The starting design was a nanobody modelled against profilin, an actin-binding protein, from Auxenochlorella protothecoides.

Target sequence: MTTPRVTGREDISAAVKSTWQDASRVLIFTNSKVVHSTFETTEAERAALTTVFADRETALKQGLVLGGRRYEVHRFHPPLVYGRTMDGDAETSTGIAILKVDSGKYGSPTYALITYEMPNVSARMVQMLADFGKTCLEG

Starting nanobody: QVQLVESGGGLVQAGGSLRLSCAASGFTFPIKAMAWYRQAPGKEREWVAAIYFKSGRLKYADSVKGRFTISRDNAKNTVYLQMNSLKPEDTAVYYCYVLSRIEYWGQGTQVTVSA

All structures were computed, and every statement about binding rests on a prediction of the interface, not a measurement. Residues are numbered sequentially along each chain, without an antibody scheme.

The nanobody's CDR1 and CDR2 lay against the target loop from M86 to E91. CDR3 reached the target's strand residues E72, H74 and R84 and, with framework residues Y37, W47 and W105, covered its M118 to S122 stretch. This was the first working design.

Round 1 combined R57P and L99F. In CDR2, R57 had formed a salt bridge with target E91, while L99 in CDR3 had packed against target R84, A90 and M118. Predicted binding was weaker, and no reliable pose emerged. The lost charge pair or the bulkier ring could have been responsible.

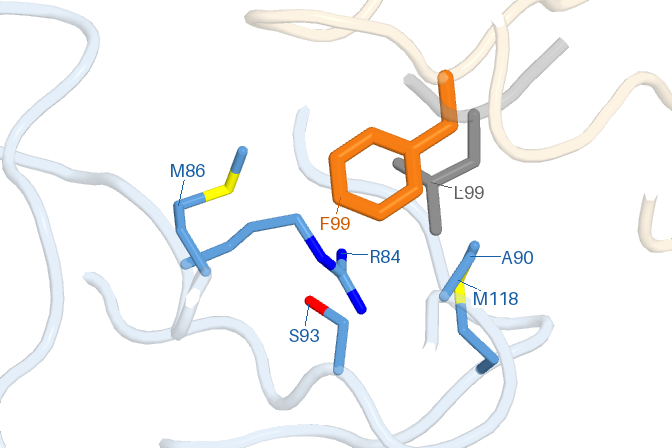
L99F beside target R84, A90 and M118, with the old side chain gray, the new one orange and target residues blue. Throughout, dashed lines are the polar contacts of just the one model drawn; the description keeps to bonds found in a majority of the models.

Round 2 made K54V and E103K. K54 in CDR2 had touched target D89. E103 in CDR3 had paired with target R84, touched V121 and hydrogen-bonded to the S122 backbone. The result was a large predicted loss, without a dependable pose. Lysine facing R84 would plausibly be repelled, although K54V may have contributed.

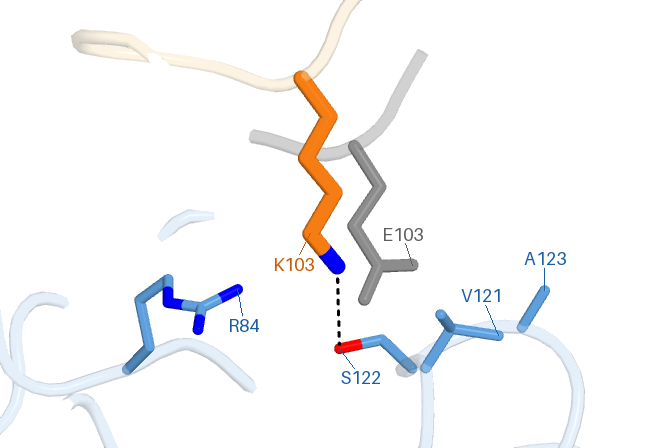
E103K with target R84, V121 and S122.

Round 3 paired Y97D with E103L. Y97 in CDR3 had rested on target M118 and V121, and E103 had bridged to target R84. The variant was expected to be a much weaker binder and could not be placed confidently. It probably suffered from putting charge on a hydrophobic patch, removing charge opposite arginine, or both.

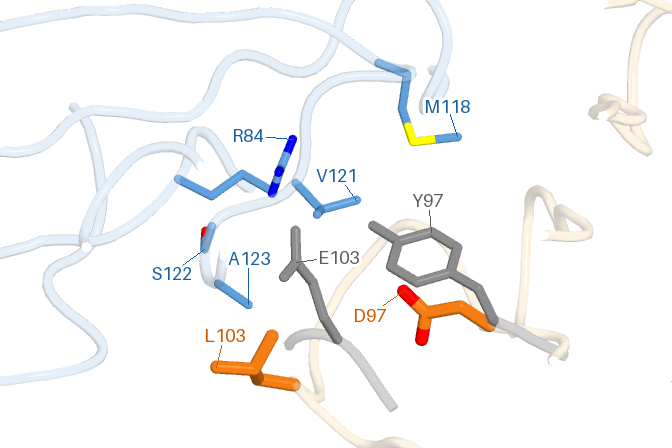
E103L and Y97D, overlaid on the earlier pose, with target R84, M118 and V121.

Round 4 introduced S55G and Y97F. S55 in CDR2 had hydrogen-bonded to target E91, and Y97 had covered target M118 and V121. Predicted binding was much stronger, and this became the working design. G55 made no lasting contact, while F97 kept the ring packing, perhaps suiting the nonpolar patch better. New hydrogen bonds joined binder K32 to the target G88 backbone and binder E103 to target S122, and framework E44 paired with target R124.

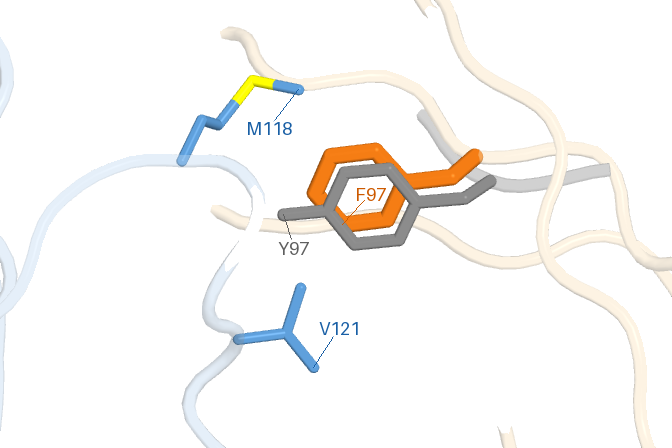
Y97F against target M118 and V121.

Round 5 tried F97Y with E103V, changing the ring on target M118 and V121 and the glutamate that held target R84 and S122. The pair was computed to be strongly unfavorable, leaving no trustworthy pose. Valine cannot supply glutamate's polar contacts, but its share of the loss was unresolved.

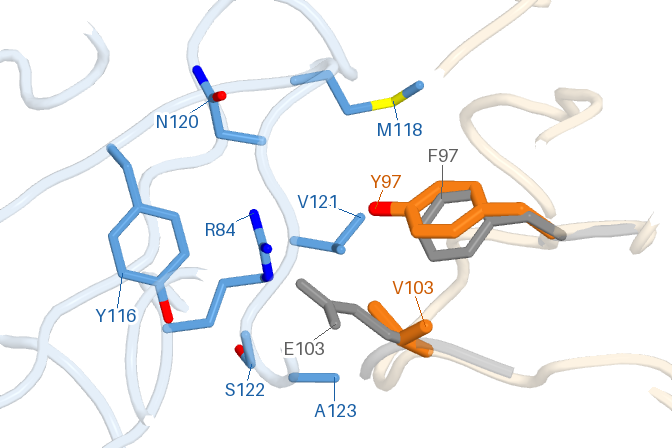
E103V and F97Y, overlaid on the earlier pose, with target R84, M118, V121 and S122.

Round 6 made F97Y alone, at the ring touching target M118 and V121. A large predicted loss followed. Tyrosine retained that packing, but binder K32 lost its bond to the target G88 backbone. Phenylalanine was thus preferred in this setting, possibly because the hydroxyl shifted the fit.

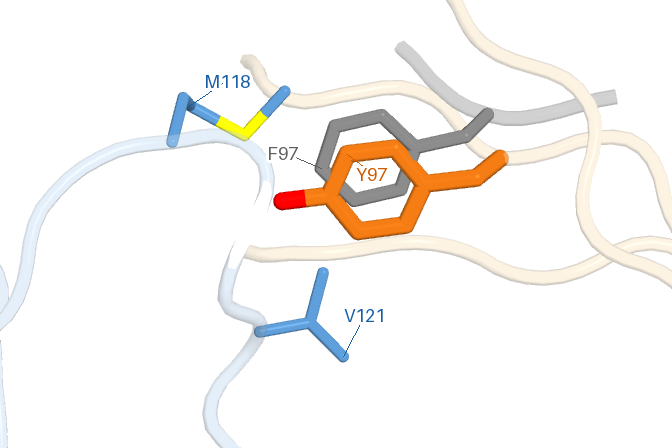
F97Y against target M118 and V121.

Round 7 combined Y52F and L99I. Y52 in CDR2 had contacted target A90, E91 and M118, and L99 had touched target R84, A90 and M118. The variant was predicted to bind much more weakly, and its pose was uncertain. Although both edits were conservative, the missing hydroxyl or altered branching may have disturbed a close fit.

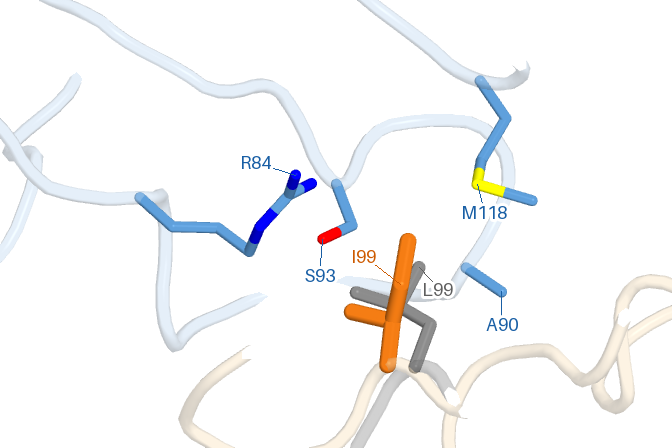
L99I among target R84, A90 and M118.

Round 8 made G55D, at a position with no persistent target contact. It gave a predicted gain and was carried into the working design. D55 had no steady contact either, but binder K32 gained a bond to the target M86 backbone, while L99 left target A90. An indirect effect on loop shape was possible.

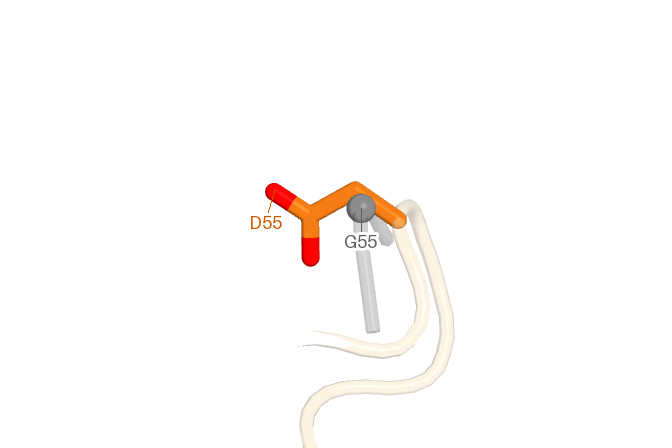
G55D, with no target residue near enough to draw.

Round 9 joined F97Y to I102L. F97 had lain on target M118 and V121, and I102 in CDR3 on target H74. Predicted binding was far weaker. Both replacements kept those contacts, but binder K32 lost its bonds to target M86 and G88. Binder K59 also lost a salt bridge with target E91, which now lay near the like-charged D55. The pattern resembled round 6, so I102L could not be judged separately.

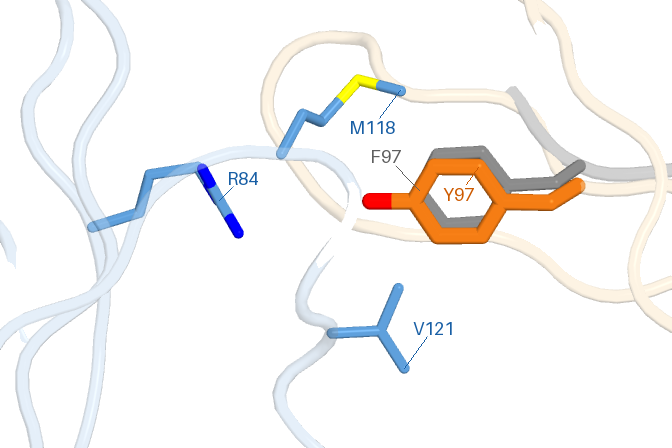
F97Y with target R84, M118 and V121.

Round 10 tested A33T and R57I. A33 in CDR1 had packed against target M118, and R57 had paired with target E91. Together they were computed to be highly unfavorable. T33 only grazed M118, I57 made no stable contact, and binder L99 lost M118 while K32 lost backbone bonds. The missing salt bridge and looser packing were both plausible causes.

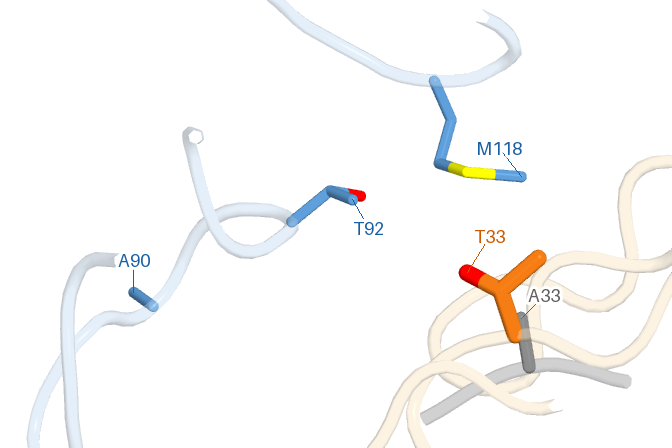
A33T near target A90, T92 and M118.

Round 11 made A50V and I102N. A50 in CDR2 had scarcely reached target M118, while I102 had rested on target H74. The design was expected to be a weaker binder. V50 packed against M118 and N102 hydrogen-bonded to H74, but binder A33 lost M118 and K32 lost its bond to target D87. The new contacts apparently did not repay those displaced.

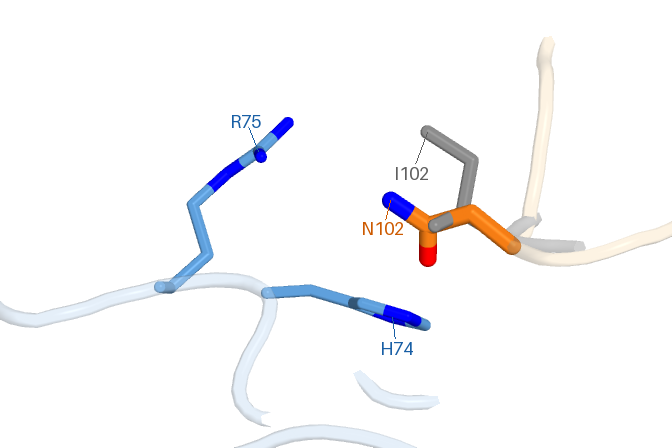
I102N beside target H74 and R75.

Round 12 paired K32N with L99I. K32 in CDR1 had hydrogen-bonded to the backbone of target M86, D87 and G88, and L99 had touched target R84 and M118. The predicted loss was large. I99 kept its partners, but N32 only packed on target A90, and binder A33 lost M118. Asparagine was probably too short to replace lysine, though its effect was not isolated.

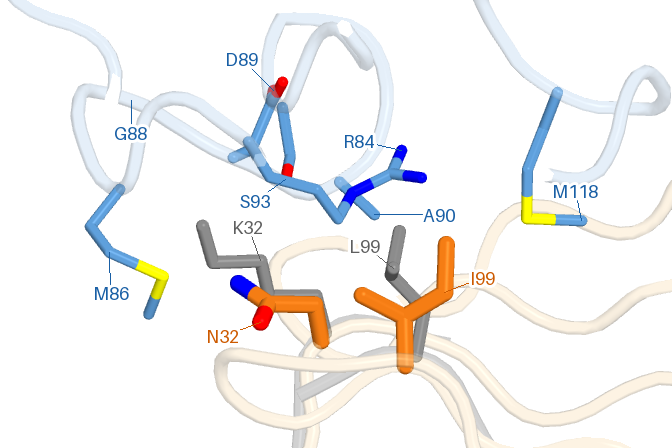
K32N and L99I with target R84, M86, G88, A90 and M118.

Round 13 made F29I in CDR1, where the ring had contacted target M86. This variant was predicted to bind far more weakly. I29 had no steady contact, and binder K32 lost its bond to M86, suggesting that the ring helped position this loop.

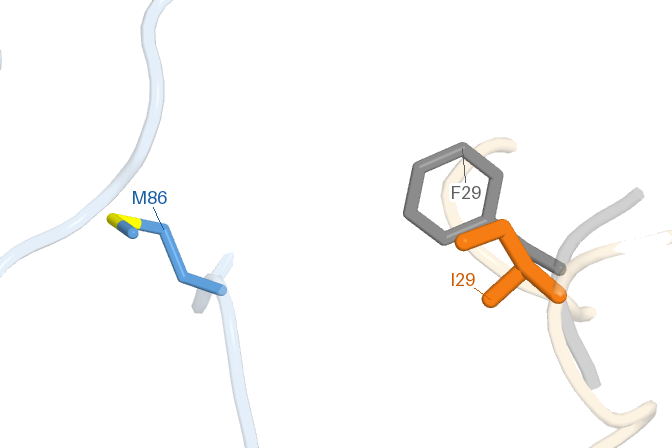
F29I near target M86.

Round 14 tried L58I, at a CDR2 residue without lasting target contact. Predicted binding was weaker. I58 also stayed clear of the target, and binder L99 regained target A90. These contacts did not explain the loss.

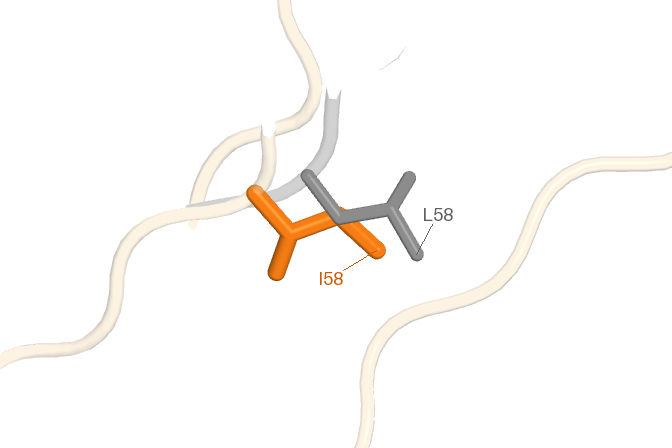
L58I, with no target residue close enough to show.

Round 15 combined Y52M and L99Q. Y52 had packed against target A90, E91 and M118, and L99 against target R84 and M118. The edits were computed to be very unfavorable, with no reliable pose. Losing the ring or placing a polar amide beside M118 may have undermined the packing.

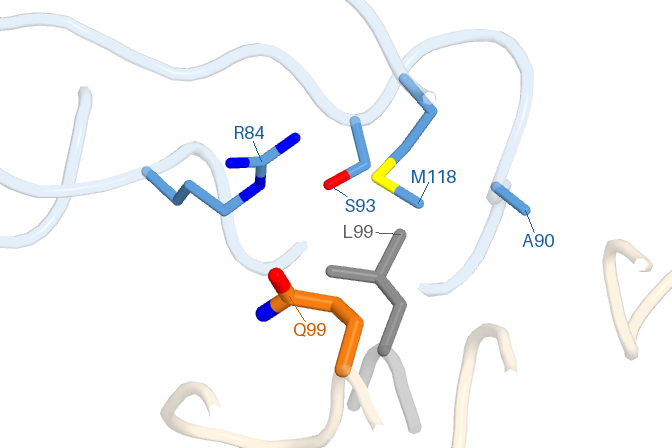
L99Q among target R84, A90 and M118.

Round 16 made R101F in CDR3, where arginine had formed a salt bridge with target E72. The variant was expected to be a much weaker binder. F101 packed on target H74 and M86, but binder K32 lost its bonds to target M86, D87 and G88. The ring apparently could not make up for those and the charge pair.

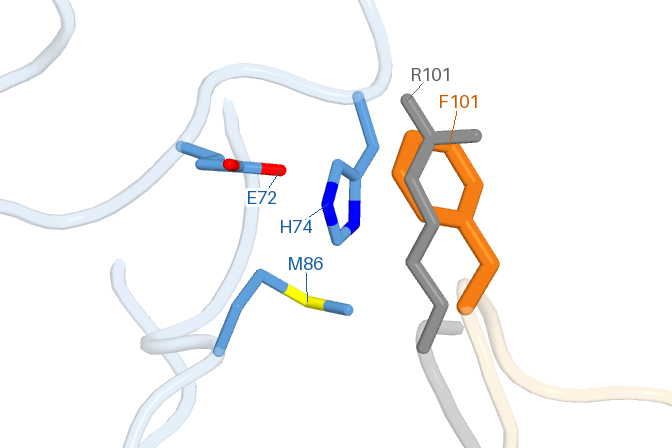
R101F with target E72, H74 and M86.

Round 17 introduced F97Y and L99P. F97 had covered target M118 and V121, and L99 had touched target R84 and M118. The variant was predicted to bind more tightly and became the working design. Y97 kept the packing, while P99 touched target T92 and M118 and formed a backbone hydrogen bond with S93. Binder Y52 reached target T92, and K32 exchanged its bonds to target M86 and D87 for one to A90. Given round 6, proline probably drove the gain by reshaping CDR3, but it was never tested alone.

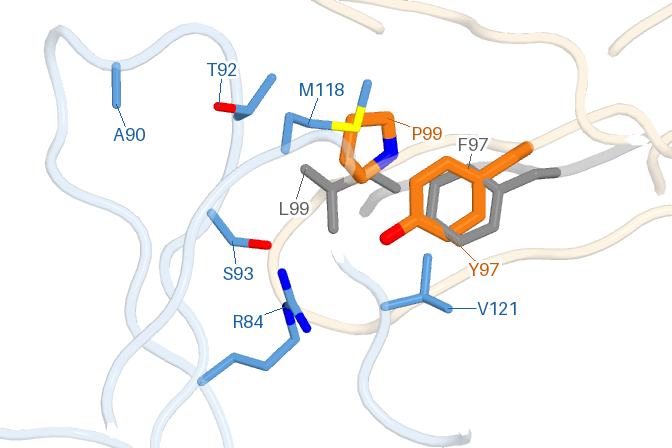
L99P and F97Y with target T92, S93, M118 and V121.

Round 18 tested K54E and S100P. K54 had touched target E91 and bonded to it through its backbone, as S100 in CDR3 had to target S93. The outcome was a large predicted loss, without a credible pose. Glutamate could repel E91, and proline lacks a backbone NH and restricts the loop, so either might have been responsible.

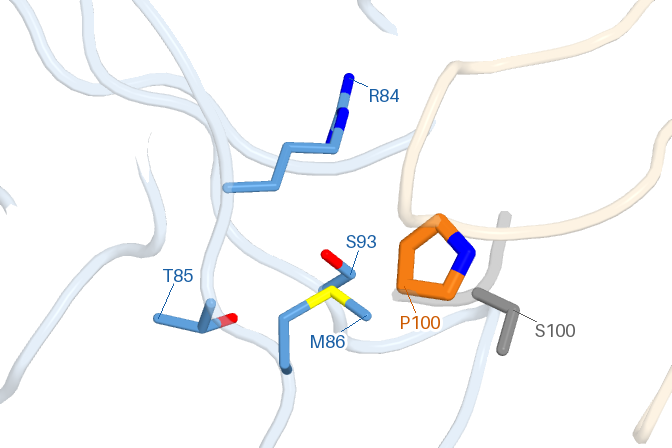
S100P near target R84, M86 and S93.

The best design overall came from round 17. It differed from the start by S55D and L99P, and had much stronger predicted binding and a confidently modelled interface.

Final nanobody: QVQLVESGGGLVQAGGSLRLSCAASGFTFPIKAMAWYRQAPGKEREWVAAIYFKDGRLKYADSVKGRFTISRDNAKNTVYLQMNSLKPEDTAVYYCYVPSRIEYWGQGTQVTVSA

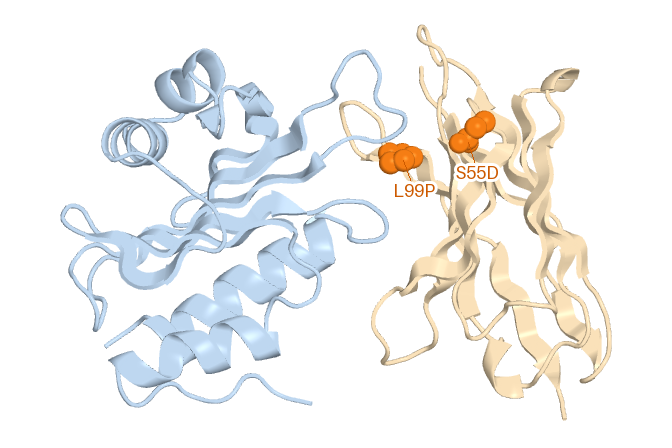
The final complex, with the target pale blue, the binder pale orange and side chains differing from the start as orange spheres.

For this target, the predictions favored covering its M118, P119 and V121 with aromatic residues at binder positions 37, 47, 97 and 105. Phenylalanine was preferred at 97 alongside L99, whereas tyrosine was compatible with P99, which packed on target T92 and bonded to S93. Around that patch, the favored designs matched charges: binder E103 with target R84, R101 with E72, R57 with E91 and E44 with R124. They also kept a long lysine at 32 to reach the target loop's backbone, an aromatic at 29, tyrosine at 52 and isoleucine on target H74 at 102. Aspartate was favored over glycine at 55, despite later lying near target E91.

The predictions argued against replacing the paired charges at 57, 101 and 103, shortening K32, or removing the ring at 29, although only the edits at 29 and 101 were made alone. Added contacts were no guarantee of a predicted gain, especially when they came at the cost of K32's hold on the target backbone.